# Fitting a nanobody to a helix and strand edge of TusB

How can one binder cover greasy helical side chains, accommodate nearby charges and satisfy the backbone of an exposed strand? This site on the sulfurtransferase complex subunit TusB from Nitrospirota poses all three demands.

Target sequence: MKRILHILKRKDDAGAVEVIRAQAESNEVTVLLIQEAVDLELQGMKAKVVALAEDAKNQKAFHPQIGYKEMLDYILDSETVVTW

Starting nanobody: QVQLQESGGGLVQAGGSLRLSCAASGNIGRIVITGWYRQAPGKERELVASIFSDGTTDYADSVKGRFTISRDNAKNTVYLQMNSLKPEDTAVYYCAALVGDPDAEFPGAPVYTRYWGQGTQVTVSS

Predicted complex (target, then binder):
Amino acid sequence: MKRILHILKRKDDAGAVEVIRAQAESNEVTVLLIQEAVDLELQGMKAKVVALAEDAKNQKAFHPQIGYKEMLDYILDSETVVTW
Amino acid sequence: QVQLQESGGGLVQAGGSLRLSCAASGNIGRIVITGWYRQAPGKERELVASIFSDGTTDYADSVKGRFTISRDNAKNTVYLQMNSLKPEDTAVYYCAALVGDPDAEFPGAPVYTRYWGQGTQVTVSS
């Protein structure tokens, strides 16, 4: 099992979501939502989903929020990083 | 492809110093982050220090003030200077590089892959 980090920037990238969902079935996937994607609700995904607090304008309840330090930790601990 | 070769490990008494070297070869122009990781027996691998392509550095709290990461671009080598060594620093130290391939799977969806060296043993005796 590989640790894979997907960074998602846009809220309307359905193709990216489909790829991430498929990879999560056989890998340890984390999804980091940044920029416009922070408000996205990802349902039915076998992945840890987090949002960058600095990009969230309010206290939305869809996914847990993280700071820049934890974002860096995910980047440095992942075997593969994909940026959408 | 990037290849990484560590050197500089060994046995040292507590309070001593070592300098680890990580020489990179291959497609080194696409390296965005180089880091040192360590794994002690029975523990998970942990990040020790990292250096970004722009020179920015980051350190684990457990080594701040004692370890320094640096880079010599002419030699394509990243160093870890380890001072004031403690027995709990005993581990296999690995060099790793995060390498960009923005066209690997999807145009416009850059992919970065981490490549690892083989590791070098550091043993700190009391």

All structures and binding effects are computed, not measured, and may be mistaken. Numbering is sequential along each chain, without an antibody scheme. Residues belong to the nanobody unless marked as the target's. Each candidate modifies the current lead, the best design so far.

## Candidate 1

Problem: Asp58 in CDR2 forms a salt bridge with target Lys69 and touches target Leu72. In CDR3, Phe106 meets target Val19 and Trp84, and Thr113 grazes target Glu79. Is p.Asp58Trp + p.Phe106Ile + p.Thr113Arg likely to hurt the interaction?

Solution: No, it is predicted to help, and this becomes the current lead. Trp58 covers target Tyr68, Lys69 and Leu72, while Ile106 keeps target Trp84. Arg113 hydrogen-bonds to target Thr80, despite lying near target Lys2. Broader packing may outweigh the lost salt bridge, though no change is isolated.

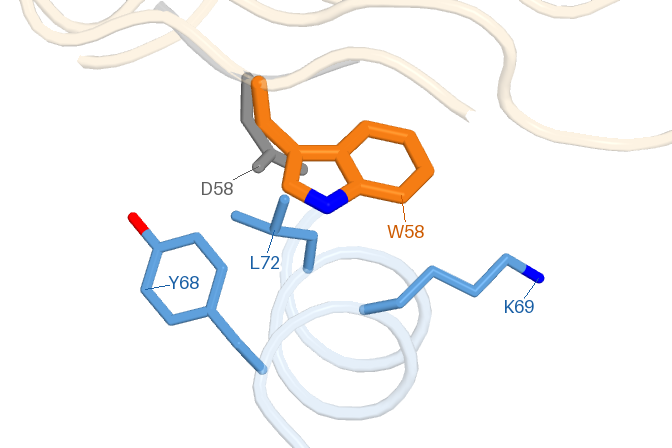
Old binder overlaid on the new pose for p.Asp58Trp, with the old side chain gray, the new orange and target Tyr68, Lys69 and Leu72 blue. Each close-up shows one of several predicted models, with close polar atoms joined by dashes; the text counts only contacts that most of the models share.

## Candidate 2

Problem: Val32 in CDR1 makes no lasting contact. Is binding gained or reduced with p.Val32Leu?

Solution: Gained, by a large predicted margin, making this the current lead. Leu32 only brushes target Val81 and Thr83, but Phe52 and Leu98 now reach target Ile75. The longer side chain may help its neighbours settle.

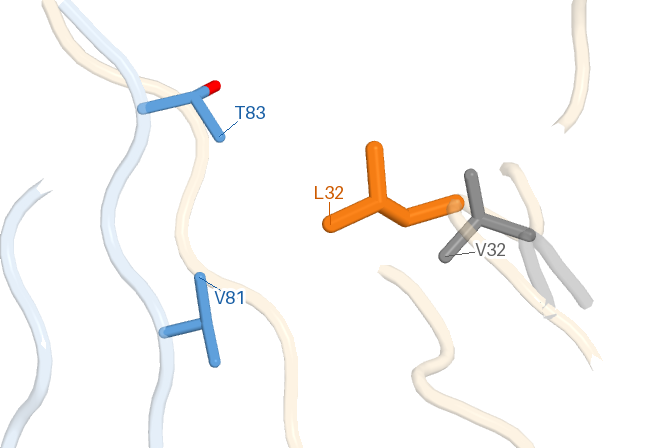
The change p.Val32Leu beside target Val81 and Thr83.

## Candidate 3

Problem: Ile33 in CDR1 rests on target Leu76. In CDR3, Gly108 grazes target Trp84, and Tyr112 touches target Val81 and Thr83, pairing backbones with the former. Is p.Ile33Thr + p.Gly108Ala + p.Tyr112Phe neutral?

Solution: No, it is predicted to be very detrimental. No reliable pose emerges, so contacts cannot explain why.

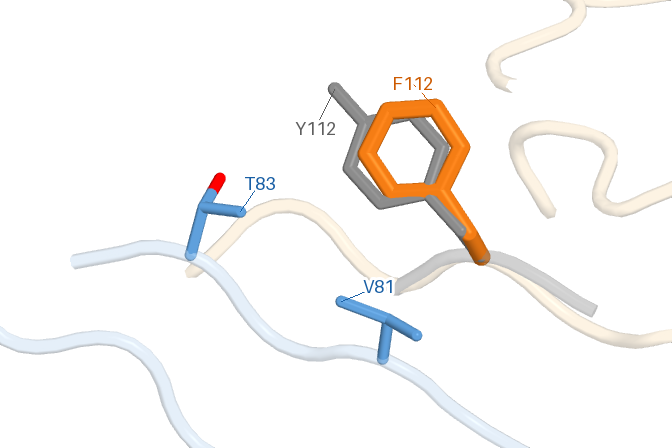
The change p.Tyr112Phe beside target Val81 and Thr83.

## Candidate 4

Problem: Trp58 covers target Tyr68, Lys69 and Leu72, while CDR3's Ala109 and Val111 meet target Trp84 and Val82, respectively. Is p.Trp58Met + p.Ala109Ser + p.Val111Met worth pursuing?

Solution: No, predicted binding is far worse. The binder's placement becomes uncertain, perhaps because three nonpolar contacts are disturbed together.

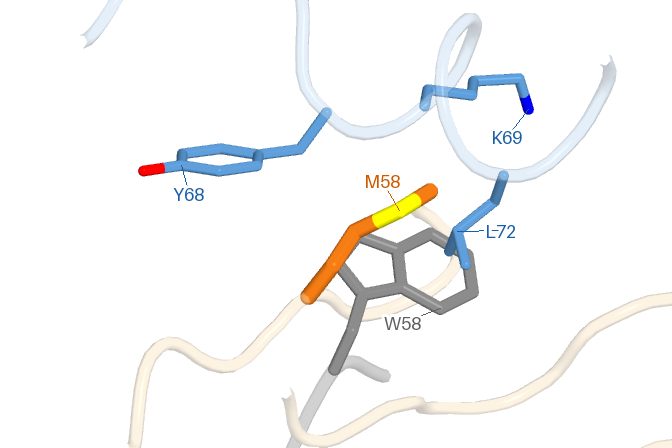
The change p.Trp58Met beside target Tyr68, Lys69 and Leu72.

## Candidate 5

Problem: Ala109 lies against target Trp84. Should we expect p.Ala109Gly to boost binding?

Solution: No, expect a steep decline. Glycine merely skims target Val82, Thr83 and Trp84. In this version of the loop, the methyl group may supply packing or restraint.

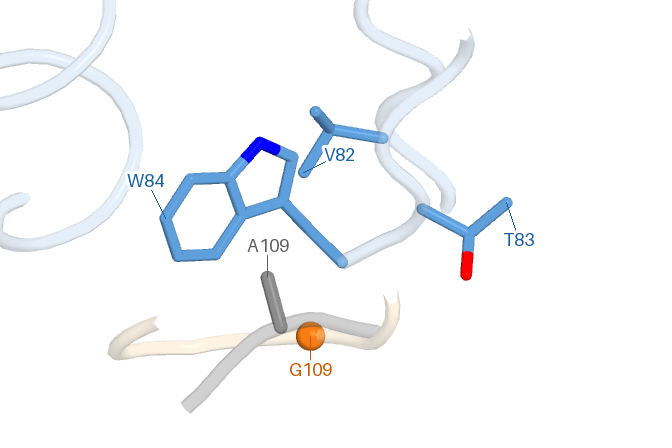
The change p.Ala109Gly beside target Val82, Thr83 and Trp84.

## Candidate 6

Problem: Ile106 touches target Val82 and Trp84. Pro110 and Tyr112 pair backbones with target Thr83 and Val81, respectively, and the tyrosine packs against both. Is p.Ile106Val + p.Pro110Ile + p.Tyr112Gly likely to hurt?

Solution: Yes, weaker binding is predicted. The backbone bonds survive, but Val106 loses target Val82 and the ring's packing disappears. Strand pairing probably needs side-chain support.

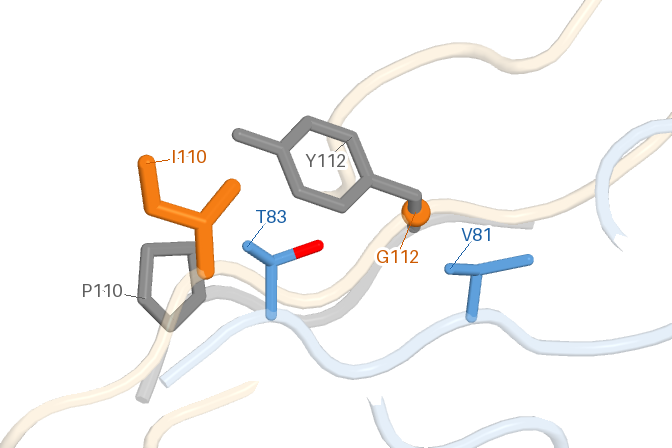
The changes p.Pro110Ile + p.Tyr112Gly beside target Val81 and Thr83.

## Candidate 7

Problem: Tyr112 lies across target Val81 and Thr83. Is binding gained or reduced with p.Tyr112Phe alone?

Solution: Neither; the prediction is about the same, and the current lead stays. Phe112 keeps the backbone bond and packing against target Thr83. The hydroxyl seems dispensable, which points to the other changes in candidate 3.

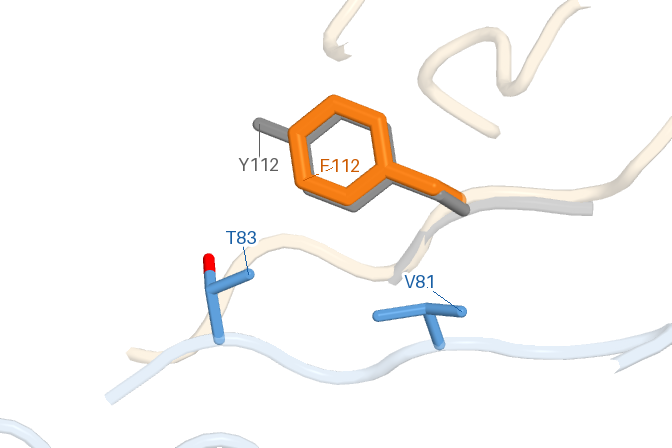
The change p.Tyr112Phe with target Val81 and Thr83.

## Candidate 8

Problem: Ser50 in CDR2 grazes target Leu72 and Leu76. Leu98 in CDR3 presses on target Ile75 and Val81, and Gly108 skims target Trp84. Is p.Ser50Arg + p.Leu98Ile + p.Gly108Tyr neutral?

Solution: No, the computed loss is large. No dependable pose remains; crowding by the bulkier residues is one possible cause.

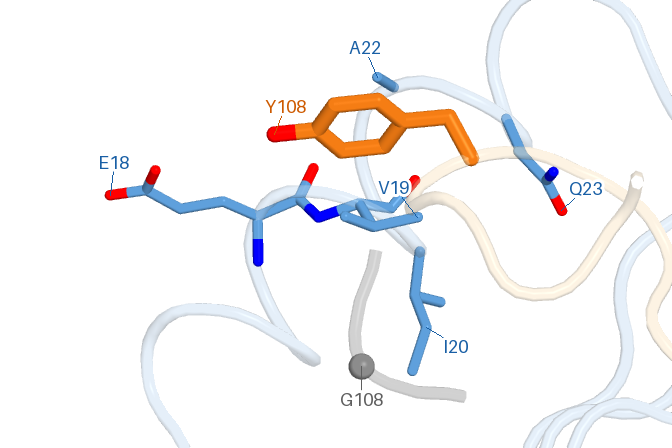
The change p.Gly108Tyr, overlaid on the earlier pose, near target Glu18, Val19, Ile20, Ala22 and Gln23.

## Candidate 9

Problem: Leu32 brushes target Val81 and Thr83, Ile33 meets target Leu76, and Leu98 meets target Ile75 and Val81. Is p.Leu32Tyr + p.Ile33Leu + p.Leu98Tyr worth pursuing?

Solution: No, it is expected to bind worse. Tyr32 reaches target Ile7 and Thr83, Leu33 adds target Ile75, and Tyr98 hydrogen-bonds to the target backbone. However, Arg114's contacts shift, suggesting that the added bulk disturbs the existing fit.

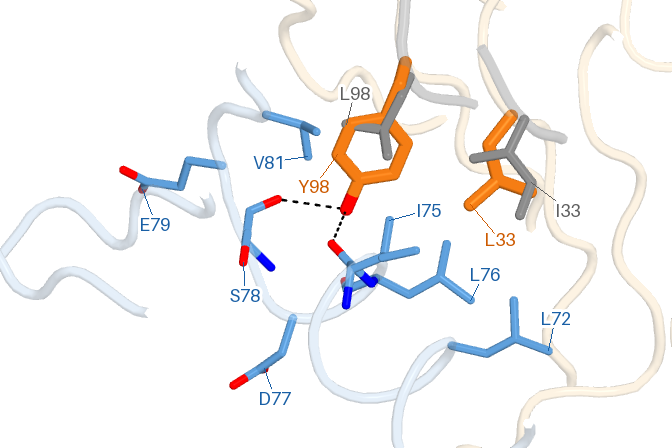
The changes p.Ile33Leu + p.Leu98Tyr near target Ile75, Leu76, Ser78 and Val81.

## Candidate 10

Problem: Ile33 meets target Leu76, and Ala109 meets target Trp84. Arg114 in CDR3 hydrogen-bonds to the backbone of target Leu76, Asp77 and Glu79. Should we expect a boost from p.Ile33Val + p.Ala109Pro + p.Arg114Leu?

Solution: No, expect a sharp drop. Pro109 adds target Val82, but Val33 scarcely reaches the helix, and Leu114 touches target Leu76 without hydrogen bonds. Losing arginine's donors at the helix end probably contributes.

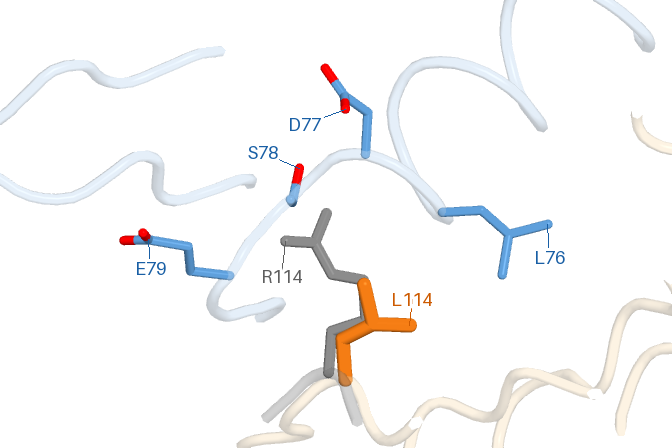
The change p.Arg114Leu beside target Leu76 through Glu79.

## Candidate 11

Problem: Leu32 brushes target Val81 and Thr83, where Tyr112 packs, and Gly35 in CDR1 grazes target Leu76. Is p.Leu32Tyr + p.Gly35Asp + p.Tyr112Leu likely to hurt?

Solution: Yes, severe harm is predicted. The complex cannot be placed reliably, though a carboxylate beside a greasy patch is plausibly costly.

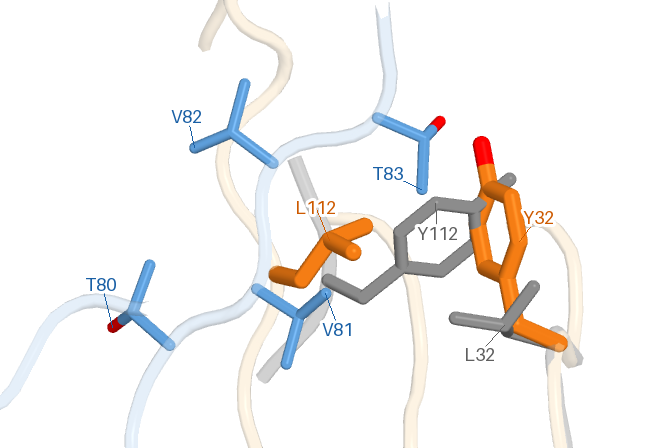
The changes p.Leu32Tyr + p.Tyr112Leu, overlaid on the earlier pose, near target Thr80 through Thr83.

## Candidate 12

Problem: Ser50 skims target Leu72 and Leu76, Val111 touches target Val82, and Arg113 hydrogen-bonds to target Thr80. Is binding gained or reduced with p.Ser50Trp + p.Val111Ala + p.Arg113Leu?

Solution: Greatly reduced, in the prediction. Without a trustworthy pose, the cause stays unresolved.

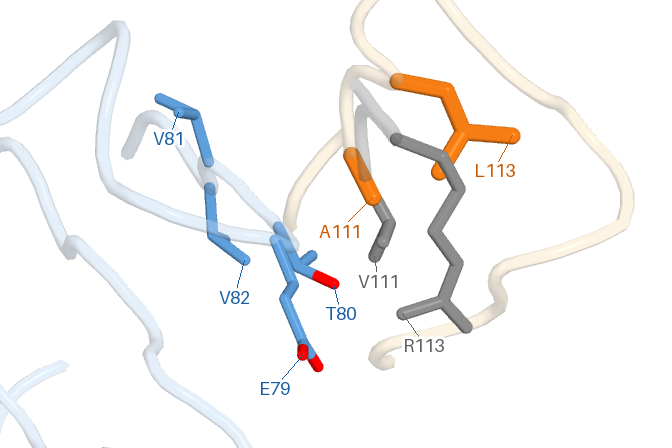
The changes p.Val111Ala + p.Arg113Leu beside target Glu79 through Val82.

## Candidate 13

Problem: Leu98 meets target Ile75 and Val81, Tyr112 lines the target strand, and Arg114 grips the helix end. Is p.Leu98Lys + p.Tyr112Phe + p.Arg114Val neutral?

Solution: No, modelled binding is far weaker. Lys98 bonds to the backbone of target Ile75, Leu76 and Ser78, while Val114 retains only target Glu79. Since Phe112 alone is tolerated, burying lysine or removing arginine is the likelier cost.

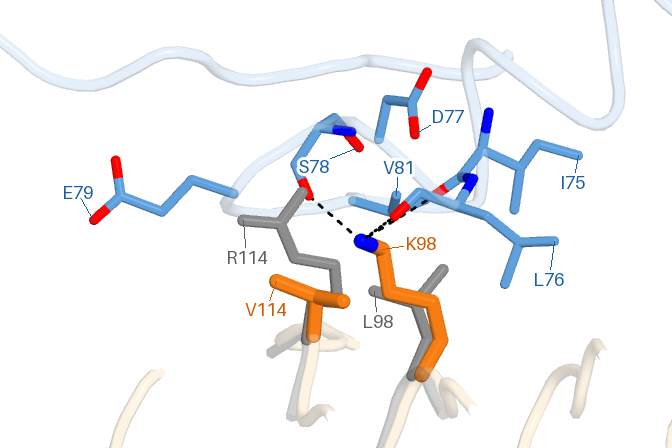
The changes p.Leu98Lys + p.Arg114Val near target Ile75 through Glu79 and Val81.

## Candidate 14

Problem: Leu98 sits against target Ile75 and Val81. Is p.Leu98Ile worth pursuing?

Solution: No, predicted binding is much worse. Ile98 keeps both contacts and adds target Leu76, whose backbone loses its bond to Arg114. Branching nearer the backbone may disturb that arginine, although the contacts hardly explain so large an effect.

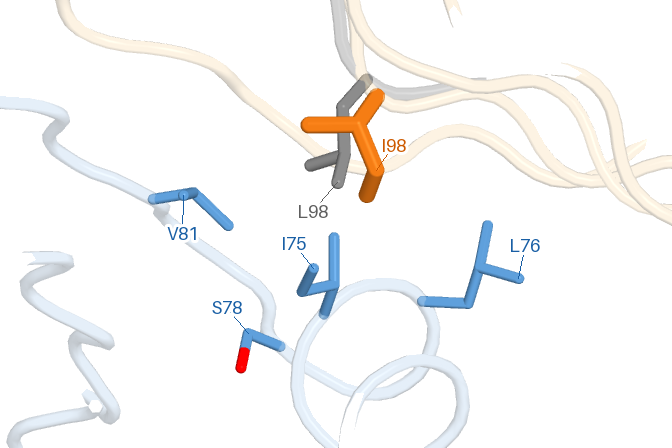
The change p.Leu98Ile beside target Ile75, Leu76, Ser78 and Val81.

## Candidate 15

Problem: Ser50 skims target Leu72 and Leu76, Trp58 covers target Tyr68, Lys69 and Leu72, and Pro110 pairs with target Thr83. Should we expect a boost from p.Ser50Trp + p.Trp58Phe + p.Pro110Ser?

Solution: No, expect a large decline. Ser110 keeps the backbone bond, but neither new ring holds a steady contact, suggesting that CDR2 no longer fits the helix.

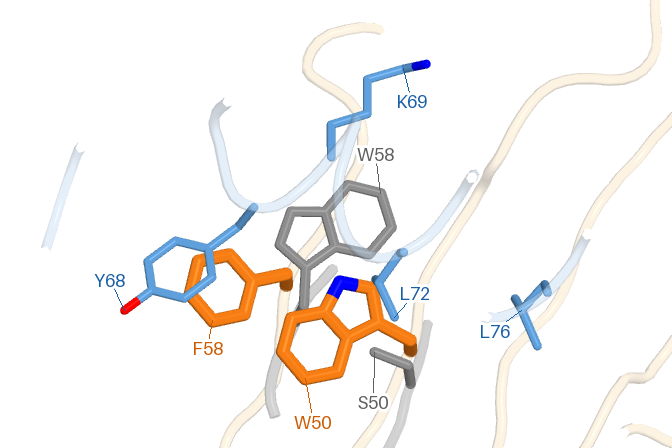
The changes p.Ser50Trp + p.Trp58Phe with target Tyr68, Lys69, Leu72 and Leu76.

## Candidate 16

Problem: Ile28 in CDR1 has no lasting contact, Ala109 meets target Trp84, and Pro110 pairs with target Thr83. Is p.Ile28Val + p.Ala109Gly + p.Pro110Thr likely to hurt?

Solution: No, it is predicted to help, and this becomes the current lead. Val28 makes no steady contact, Gly109 skims target Thr83 and Trp84, and Thr110 keeps the pairing. These contacts do not explain the gain. Gly109 alone is harmful, so its effect seems to depend on context, perhaps on replacing the adjacent proline.

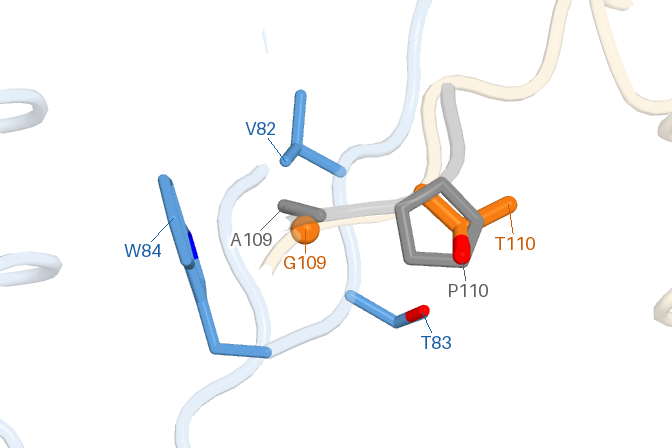
The changes p.Ala109Gly + p.Pro110Thr beside target Val82, Thr83 and Trp84.

## Candidate 17

Problem: Leu32 brushes target Ile75, Val81 and Thr83. Phe52 in CDR2 covers target Met71, Leu72 and Ile75, and Ile106 meets target Val82 and Trp84. Is binding gained or reduced with p.Leu32Asp + p.Phe52Ser + p.Ile106Arg?

Solution: Heavily reduced, as modelled. Asp32 and Ser52 disengage, and Arg106 keeps only target Trp84. Polar replacements probably suit these greasy surfaces poorly.

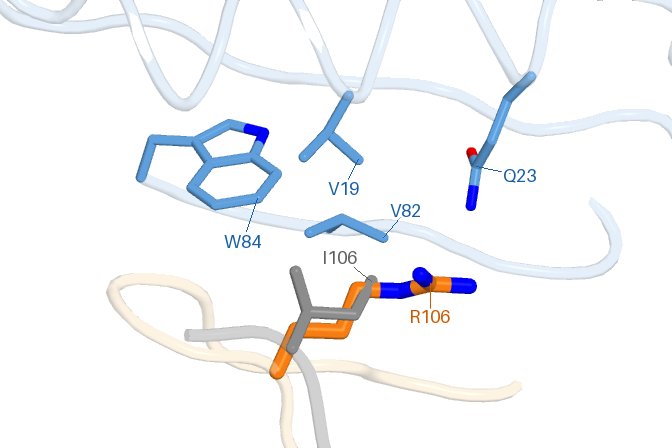
The change p.Ile106Arg with target Val19, Gln23, Val82 and Trp84.

## Candidate 18

Problem: Gly35 grazes target Leu76, Phe52 covers target Met71, Leu72 and Ile75, and Ile106 meets target Val82 and Trp84. Is p.Gly35Asp + p.Phe52Tyr + p.Ile106Tyr neutral?

Solution: No, it is predicted to be strongly detrimental. Tyr106 adds target Val19 and a hydrogen bond to target Gln23, but Tyr52 retains only target Leu72, and Asp35 brings charge near target Leu76. Losses along the helix may outweigh the gains.

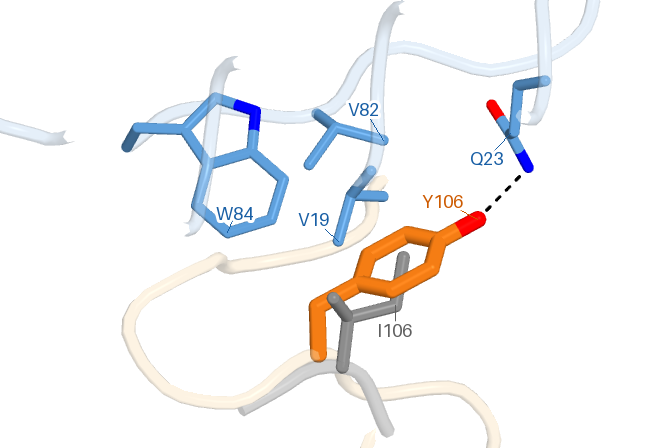
The change p.Ile106Tyr with target Val19, Gln23, Val82 and Trp84.

## Candidate 19

Problem: Pro107 and Gly108 in CDR3 skim target Trp84, while Arg114 bonds to the backbone of target Leu76, Asp77 and Glu79. Is p.Pro107Met + p.Gly108Val + p.Arg114Tyr worth pursuing?

Solution: No, expect far worse binding. No convincing pose emerges; altered loop geometry and lost arginine bonds are both plausible causes.

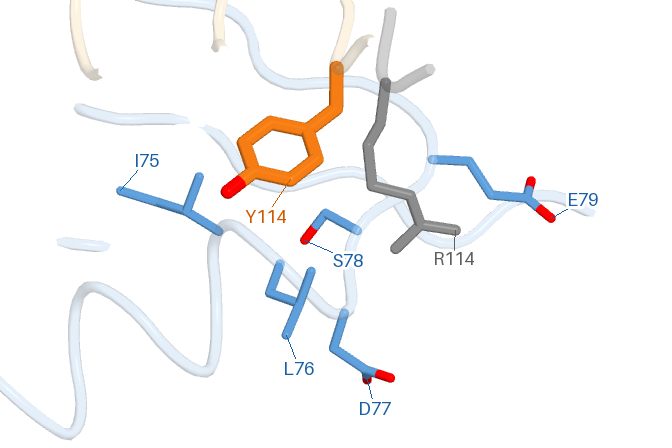
The change p.Arg114Tyr beside target Ile75 through Glu79.

## What this target wants

Candidate 16 is the overall best, predicted to bind far better than the start, with a confidently modelled interface. It carries p.Ile28Val + p.Val32Leu + p.Asp58Trp + p.Phe106Ile + p.Ala109Gly + p.Pro110Thr + p.Thr113Arg.

Final sequence: QVQLQESGGGLVQAGGSLRLSCAASGNVGRILITGWYRQAPGKERELVASIFSDGTTWYADSVKGRFTISRDNAKNTVYLQMNSLKPEDTAVYYCAALVGDPDAEIPGGTVYRRYWGQGTQVTVSS

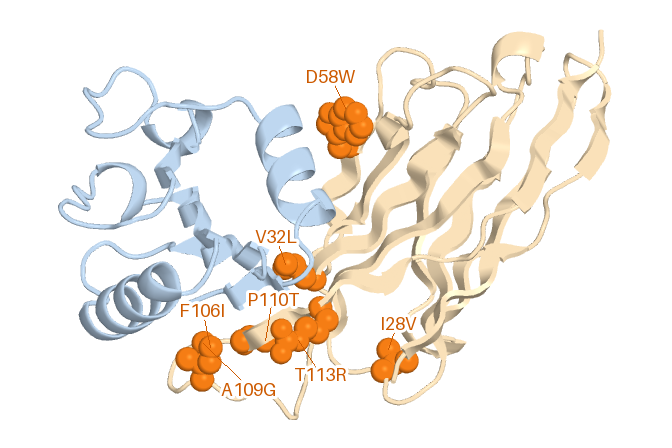
The final complex, with the target pale blue, the binder pale orange and side chains differing from the start as orange spheres.

The predictions favor nonpolar cover for the target helix: aromatic Phe52 and Trp58, aliphatic Ile33 and Leu98, and framework Tyr37 and Leu47. Single changes support leucine over valine at binder position 32 and over isoleucine at 98.

Along the target strand, they favor backbone pairing through Thr110 and Tyr112, with either tyrosine or phenylalanine at 112. The best design also sets Ile106 against target Val82 and Trp84, bonds Arg113 to target Thr80, and uses Arg114 to hold the backbone at the helix end.

Combined changes suggest avoiding bulk at binder position 50, charge at 32, 35 or 98, and replacement of Gly108 or Arg114, though none of these is tested alone. Judge positions 109 and 110 together, and do not assume that extra contacts improve predicted binding.